Mutating a minibinder against an Achromobacter glyoxalase-like domain-containing protein

Target sequence: MKLVIDHLVVAAADLDSGTDYVAGLLGIAPSGGGAHPRMGTHNRVLGMAGGLYLEVIAIDPQATAPSRPRWFGLDQDAVRARLAQGPYLAHWAARVEAPLDLSRMQAEHPARIPPAIPMERGHLRWRLTVPEDGSLPAWRVAGHAAGDGLLPTLIQWDVADYPGISLPRQNLTLRQLSGSHPQAGLLRQGLAWLGADHLIQLEQADGPPRLSAQIETASGLKILA

Starting binder, 94 residues: MLTQDERDLLEFLRAELREEGPEALFEFIKDSARMGGERYKRQFMRAAGAFFGAESDPAAREKLERVWDLLRNEEDEPEARRLFAELLAAAERR

Backbone model:
């Protein structure tokens, strides 16, 4: 079983600041996107080479407060504090494709795979894994847990024309997704179990977890972090 | 000789039994047999082999392989649980 990268997630305090950050770094502004009313967020998107894309996501100030914690840890104090310092590469999603089925995978492994939530926006239909408390996914064994954005959200599109296919593909090539974590060994186990360990390079390092992407652009190699 | 990833898995198998108990360990084995790529499954089975002493005990190796096959094929889980209990009992005597 092998997954592929679906998209990168840049978190921002607001969409304009996230858009400016990505445009300043990569030379091309995210656009389009839309609202996620059930999560009280909205996004802009940017197509990349190789059938993947980048999302800038922020809490939507026009949305009614959702009835549950927002995804991506957006309601957590630590995430809000980090967002006050500017936009950053917070997370990534791995795509599940037929003949695999995300809902079946989750039902068979409820202790390992968070609940798969159906979502829609316009013609788009998808399911993705969101822990009930809105946190980012973590791998847990015994009393140990590690995630912090490095273990991916799982997503499955229920339409053929999903964003990786439908968005204009800009001259942006992901060369390497990388991360560092004090518990990198535990994360590598979770990634390998998911069939996703080939998608990200992990390093053990003391200190705060880090996620970064090396992206080739028209003006050279850039680091999105 | 185990790789570092396999040694880490061995320690997590030990920790799961110690901290969460036999049922949690069985579920960890089941999840590992049913999900993941072939490289993960090979790493896990090498770590589990070390955990149950399968390198030095052919009967333990045969039982572990049988548990793995039953769980991977989603067949006869009661038998897999019975064999797992025998593996665990044998490991306790060491």
């Amino acid at each position: 079983m092998k997954l592929v990268i679906d998209h990168l997630v840049v978190a921002a305090a607001d969409l304009d600041s996230g858009t400016d950050y990505v445009a300043g770094l990569l030379g091309i502004a995210p656009s389009g996107g839309g609202a996620h009313p059930r999560m009280g967020t909205h996004n802009r998107v940017l197509g990349m080479a190789g059938g993947l894309y980048l999302e800038v996501i922020a809490i939507d100030p026009q949305a009614t407060a959702p009835s549950r914690p927002r995804w991506f840890g957006l309601d957590q104090d630590a995430v809000r504090a980090r967002l006050a310092q500017g936009p950053y590469l917070a997370h990534w999603a791995a795509r599940v494709e037929a003949p695999l089925d995300l809902s079946r995978m989750q039902a068979e492994h409820p202790a390992r795979i968070p609940p798969a939530i159906p979502m829609e926006r316009g013609h788009l239909r998808w399911r993705l894994t969101v822990p009930e408390d809105g946190s980012l996914p973590a791998w847990r064994v015994a009393g140990h847990a590690a995630g912090d954005g490095l273990l991916p959200t799982l997503i499955q599109w229920d339409v053929a024309d999903y964003p990786g296919i439908s968005l204009p593909r800009q001259n942006l090539t992901l060369r390497q997704l990388s991360g560092s974590h004090p518990q990198a060994g535990l994360l590598r186990q979770g990634l390998a179990w998911l069939g996703a360990d080939h998608l990200i390079q992990l390093e053990q390092a003391d200190g705060p977890p880090r996620l970064s992407a090396q992206i080739e652009t028209a003006s050279g190699l850039k680091i999105l972090a | 000789m185990l790789t570092q990833d396999e040694r880490d898995l061995l320690e997590f198998l030990r920790a799961e039994l110690r901290e969460e108990g036999p049922e949690a360990l069985f579920e960890f084995i089941k999840d590992s047999a049913r999900m993941g790529g072939e490289r993960y499954k090979r790493q896990f089975m090498r770590a589990a082999g070390a955990f149950f002493g399968a390198e030095s005990d052919p009967a333990a190796r045969e039982k572990l392989e049988r548990v793995w096959d039953l769980l991977r094929n989603e067949e006869d889980e009661p038998e897999a649980r019975r064999l797992f209990a025998e593996l665990l009992a044998a490991a306790e005597r060491r």

The site on the target combines a helical stretch carrying Arg188, Gln189, Trp193 and Asp197, a loop carrying His109 and Arg112, and a segment from Val141 to His144. The binder meets it with its first three helices and the loop after helix 2. All structures and effects described here are computed, not measured. Each step mutates the parent, the best design so far.

Step 1. F12L, E16R and D31W go in together. In binder helix 1, Phe12 lies against target Val141, His144, Leu186 and Gln189, and Glu16 hydrogen-bonds to the target's Ala142 backbone. In helix 2, Asp31 forms a salt bridge with target Arg112 and hydrogen bonds with His109 and Trp193. Binding-wise, the variant is predicted to be severely impaired. It has no reliable placement on the target and is dropped. Losing the Asp31 network is a plausible cause, though the mutations are not separated.

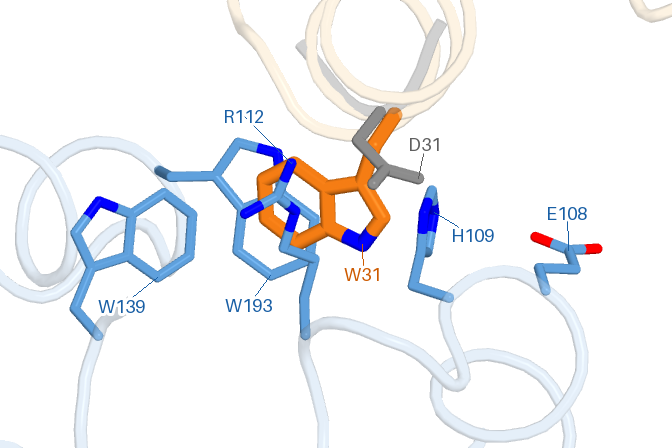
D31W, laid onto the parent's pose near target His109, Arg112 and Trp193, with the old side chain gray, the new one orange and target residues blue. Throughout, dashed lines are the polar contacts of just the one model drawn; the description keeps to bonds found in a majority of the models.

Step 2. A15N changes a helix 1 residue that grazes target Ala142. Predicted affinity for the target: worsened. Asn15 only brushes Ala142 and His144. Binder Glu16 and Gly37 gain contacts, but Glu19 loses its hold on target Ala142 and Gly143, so the larger side chain may disturb the fit at this loop. The parent stays.

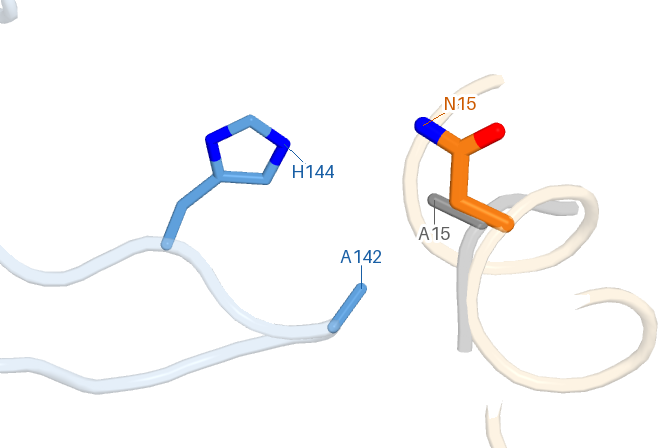
A15N beside target Ala142 and His144.

Step 3. D5Q and D31Y remove the binder carboxylates that pair with target Arg188 and Arg112, respectively. Carrying both, the binder forms a modelled interaction far weaker than the parent's. No dependable bound arrangement emerges, and the pair is discarded. As in step 1, an aromatic ring replaces Asp31, which suggests that this acid matters without proving it.

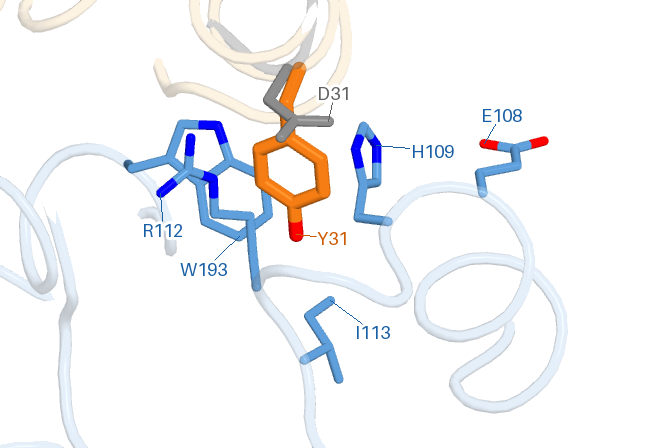
D31Y, laid onto the parent's pose near target His109, Arg112 and Trp193.

Step 4. F12A removes the helix 1 ring that rests on target Val141, His144, Leu186 and Gln189. It seems that F12A, placed in the parent, is favorable to predicted binding. Ala12 only skims Val141 and Gln189, while binder Asp8 gains a backbone hydrogen bond to Gln189. The ring, for all its contacts, may have kept the helix from settling. F12A is kept.

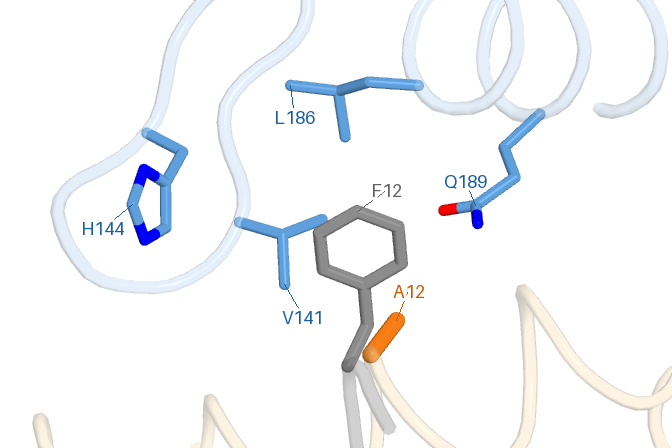
F12A with target Val141, His144, Leu186 and Gln189.

Step 5. E16I replaces the helix 1 glutamate bonded to the backbone of target Ala142. Binding-wise, the E16I variant is predicted to be improved. Ile16 packs against target Val141, binder Glu20 takes over the bond to Ala142, and binder Phe28 now leans on target Arg112. The likely gain is hydrophobic packing added while the target backbone keeps a polar partner. E16I is carried forward.

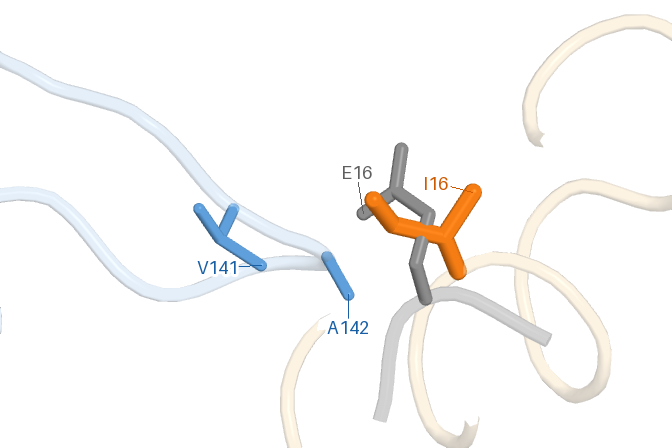
E16I beside target Val141 and Ala142.

Step 6. E20K, F28L and M35L are combined. Binder Glu20 bonds to target Ala142, Phe28 rests on Arg112, and the loop residue Met35 nestles among target Met1, Met105, His109, Ile113, Trp193 and Leu194. Computed affinity: sharply worsened. The variant cannot be placed with confidence and is dropped. Lysine cannot accept a hydrogen bond as glutamate does, and branched leucine may fit the methionine pocket poorly, but any of the three could be responsible.

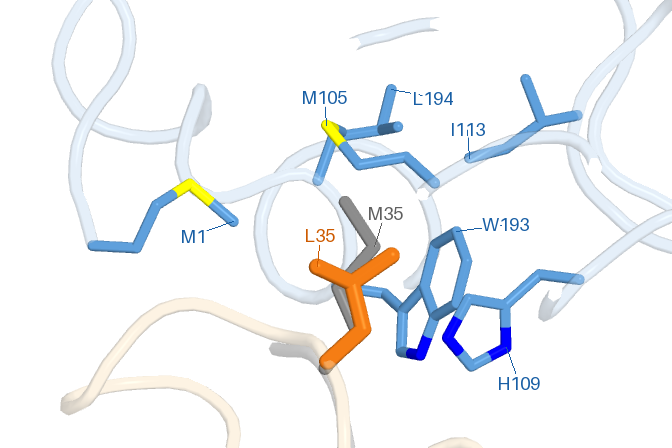
M35L among target Met1, Met105, His109, Ile113, Trp193 and Leu194.

Step 7. F28Y adds a hydroxyl to the helix 2 ring lying on target Arg112, and A59E alters a helix 4 position with no lasting target contact. With both, the binder's predicted interaction roughly matches the parent's. Tyr28 lightly touches target Arg112 and Gln189, and Glu59 finds no partner. The hydroxyl appears tolerated without adding anything, and the parent is retained.

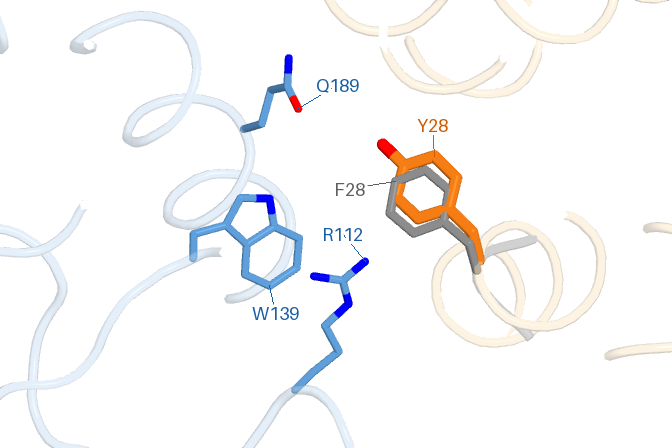
F28Y with target Arg112, Trp139 and Gln189.

Step 8. M45F in helix 3 is paired with A59E, and neither original residue holds a contact with the target. The pair seems inconsequential for predicted binding. Neither new side chain engages the target, which probably explains the lack of effect. Neither is kept.

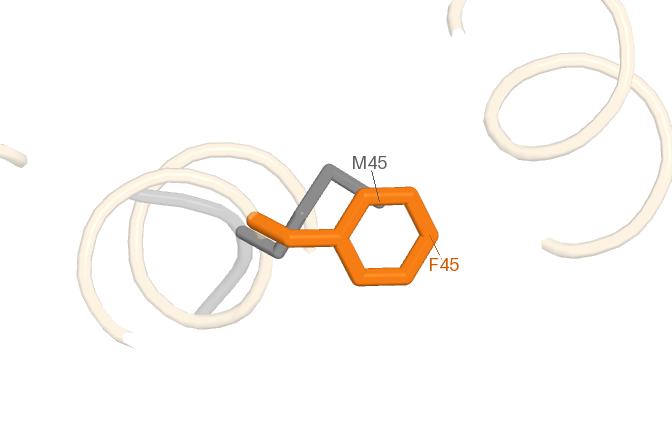
M45F, with no target residue close enough to draw.

Step 9. R34F replaces a helix 2 arginine that just reaches target His109. Binding-wise, the variant is strongly impaired in the prediction. Phe34 presses on target Glu108 and His109, while binder Asp31 loses its packing on Trp193 and Met35 its packing on Leu194. The ring may shift its neighbors, or the positive charge may be missed near Glu108. The mutation is rejected.

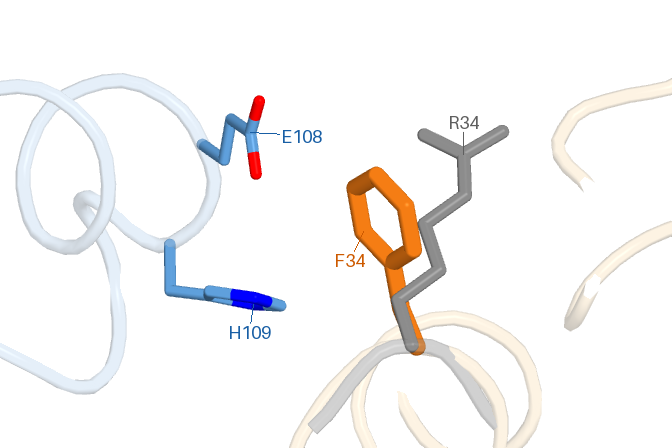
R34F beside target Glu108 and His109.

Step 10. A15V enlarges the binder alanine next to target Ala142, and R39I removes the helix 3 salt bridge to target Asp197. Expected affinity: worsened. Val15 skims Ala142 and His144, and Ile39 has no stable partner. Binder Glu20 also loses its bond to Ala142, and Asp31 its packing on Trp193. Both the broken salt bridge and added bulk at position 15, as in step 2, may contribute. The parent stands.

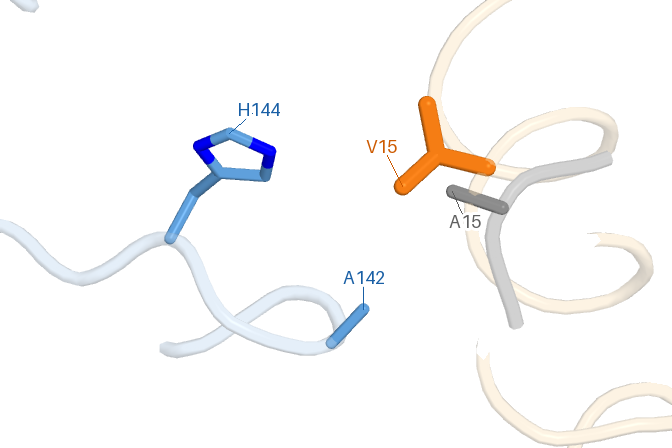
A15V beside target Ala142 and His144.

Step 11. N73D adds a negative charge in helix 4, where the asparagine makes no persistent target contact. Carrying N73D, the binder is predicted to bind about as well as the parent. Asp73 also stays unengaged, so its charge probably matters little to the target. It is not adopted.

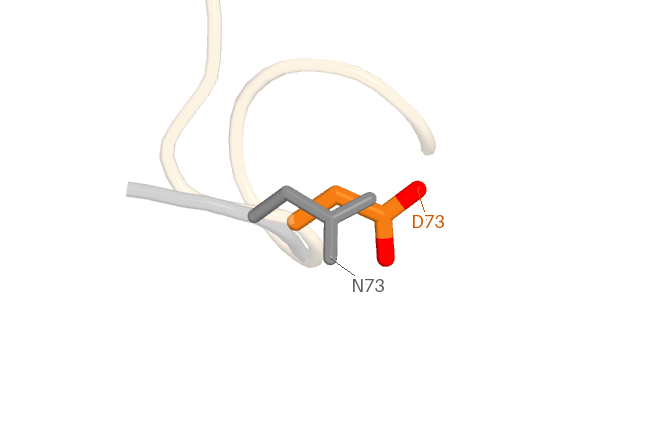
N73D, with no target residue near enough to show.

Step 12. S32I replaces a small helix 2 residue at the edge of target Trp193. Placed in the parent, S32I seems highly unfavorable to predicted binding. Ile32 packs against Trp193, but binder Asp31 loses its packing on His109 and Trp193, and Leu9 comes off target Gln189. The branched side chain may act as a wedge in an already snug interface. Ser32 stays.

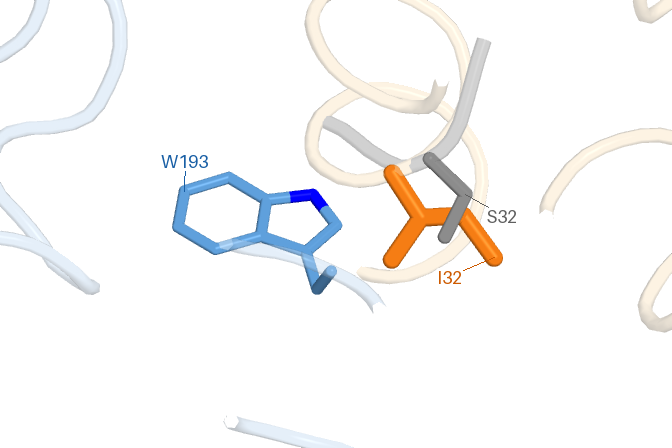
S32I beside target Trp193.

Step 13. G37P, E77L and L83I enter together. Binder Gly37, in the loop after helix 2, lightly touches target Met1, Ala192, Trp193 and Gly195, while the other two sit in helix 5 without steady contacts. Binding-wise, the variant is computed to be improved. Pro37 rests on Gly195, and Leu77 and Ile83 remain out of contact. Proline may stiffen the loop, though its share is not isolated. The packing lost in step 9 is lost here too, so that loss alone probably does not explain the earlier drop. All three mutations are kept.

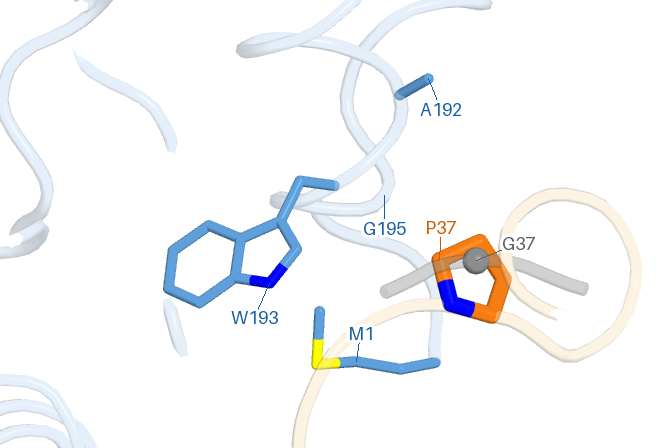
G37P with target Met1, Ala192, Trp193 and Gly195.

Step 14. I29L in helix 2 and P78D in helix 5 change residues with no regular target contact. Predicted affinity: improved. Neither new residue engages the target, yet binder Ser32 and Phe28 gain hydrogen bonds to target Arg112, the latter a backbone bond, and Met35 gains packing on Ile113. A subtle repositioning of helix 2 is possible, but the contacts do not show which mutation is responsible. Both are carried forward.

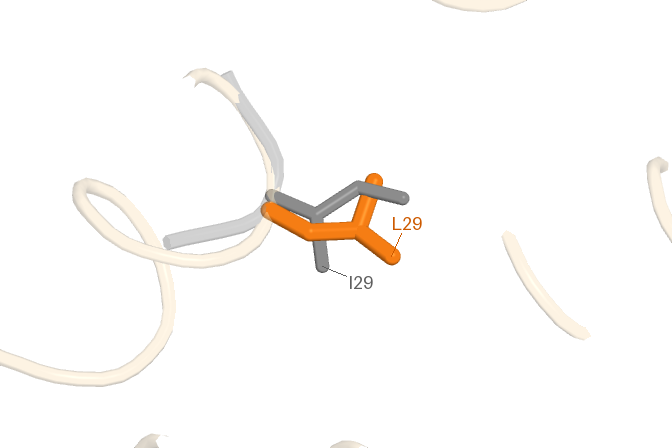
I29L, with no target residue close enough to draw.

Step 15. L17A shortens a helix 1 leucine with no stable target contact, and R39E reverses the charge paired with target Asp197. Carrying these, the binder forms a far weaker predicted interaction than the parent. Neither new residue holds the target. Binder Met35 regains Leu194 but loses its backbone bond to Trp193, and the bonds from Phe28 and Ser32 to Arg112 disappear. Repulsion from Asp197 is a likely factor, and L17A may loosen the binder's own packing. Both are discarded.

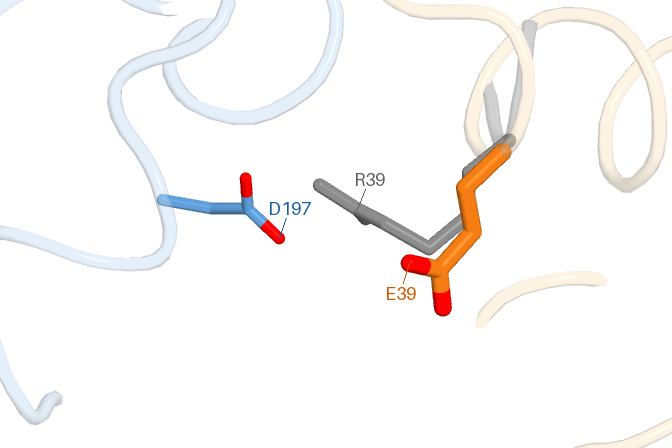
R39E beside target Asp197.

The best design overall comes from step 14. It carries F12A, E16I, I29L, G37P, E77L, P78D and L83I, has a confidently modelled interface, and is predicted to bind far better than the start.

Final sequence: MLTQDERDLLEALRAILREEGPEALFEFLKDSARMGPERYKRQFMRAAGAFFGAESDPAAREKLERVWDLLRNEEDLDEARRIFAELLAAAERR

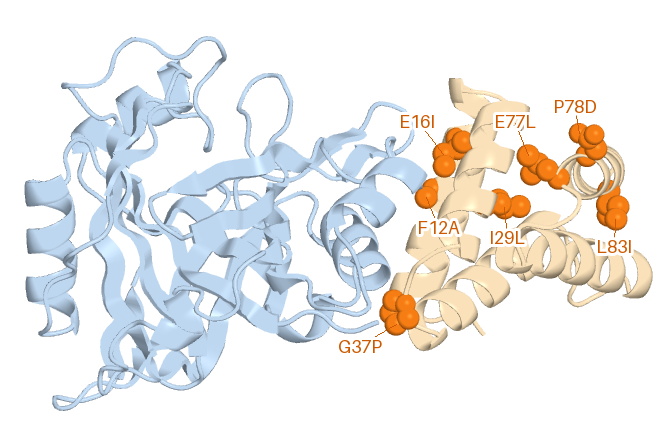
The final complex, with the target pale blue, the binder pale orange and side chains that differ from the start as orange spheres.

For this target, the predictions favor a hydrophobic center flanked by complementary charges. Binder Met35 fills the pocket around target Ile113 and Trp193, and Tyr40 covers Ala192 and Trp193. Acids at binder positions 5 and 31 meet target Arg188 and Arg112, and arginine at 39 meets Asp197. The case for keeping Met35 and these charges rests on their contacts and on combined mutations, and Tyr40 is untested.

Along binder helix 1, the predictions prefer alanine at 12 and 15, a hydrophobic isoleucine at 16 against target Val141, and a hydrogen-bond acceptor at 20 for the Ala142 backbone. They also favor a small polar serine at 32, and proline at 37 fits against target Gly195. They argue against bulky hydrophobic residues at 32 and 34, even though these add contacts, and against combinations that remove the salt bridges.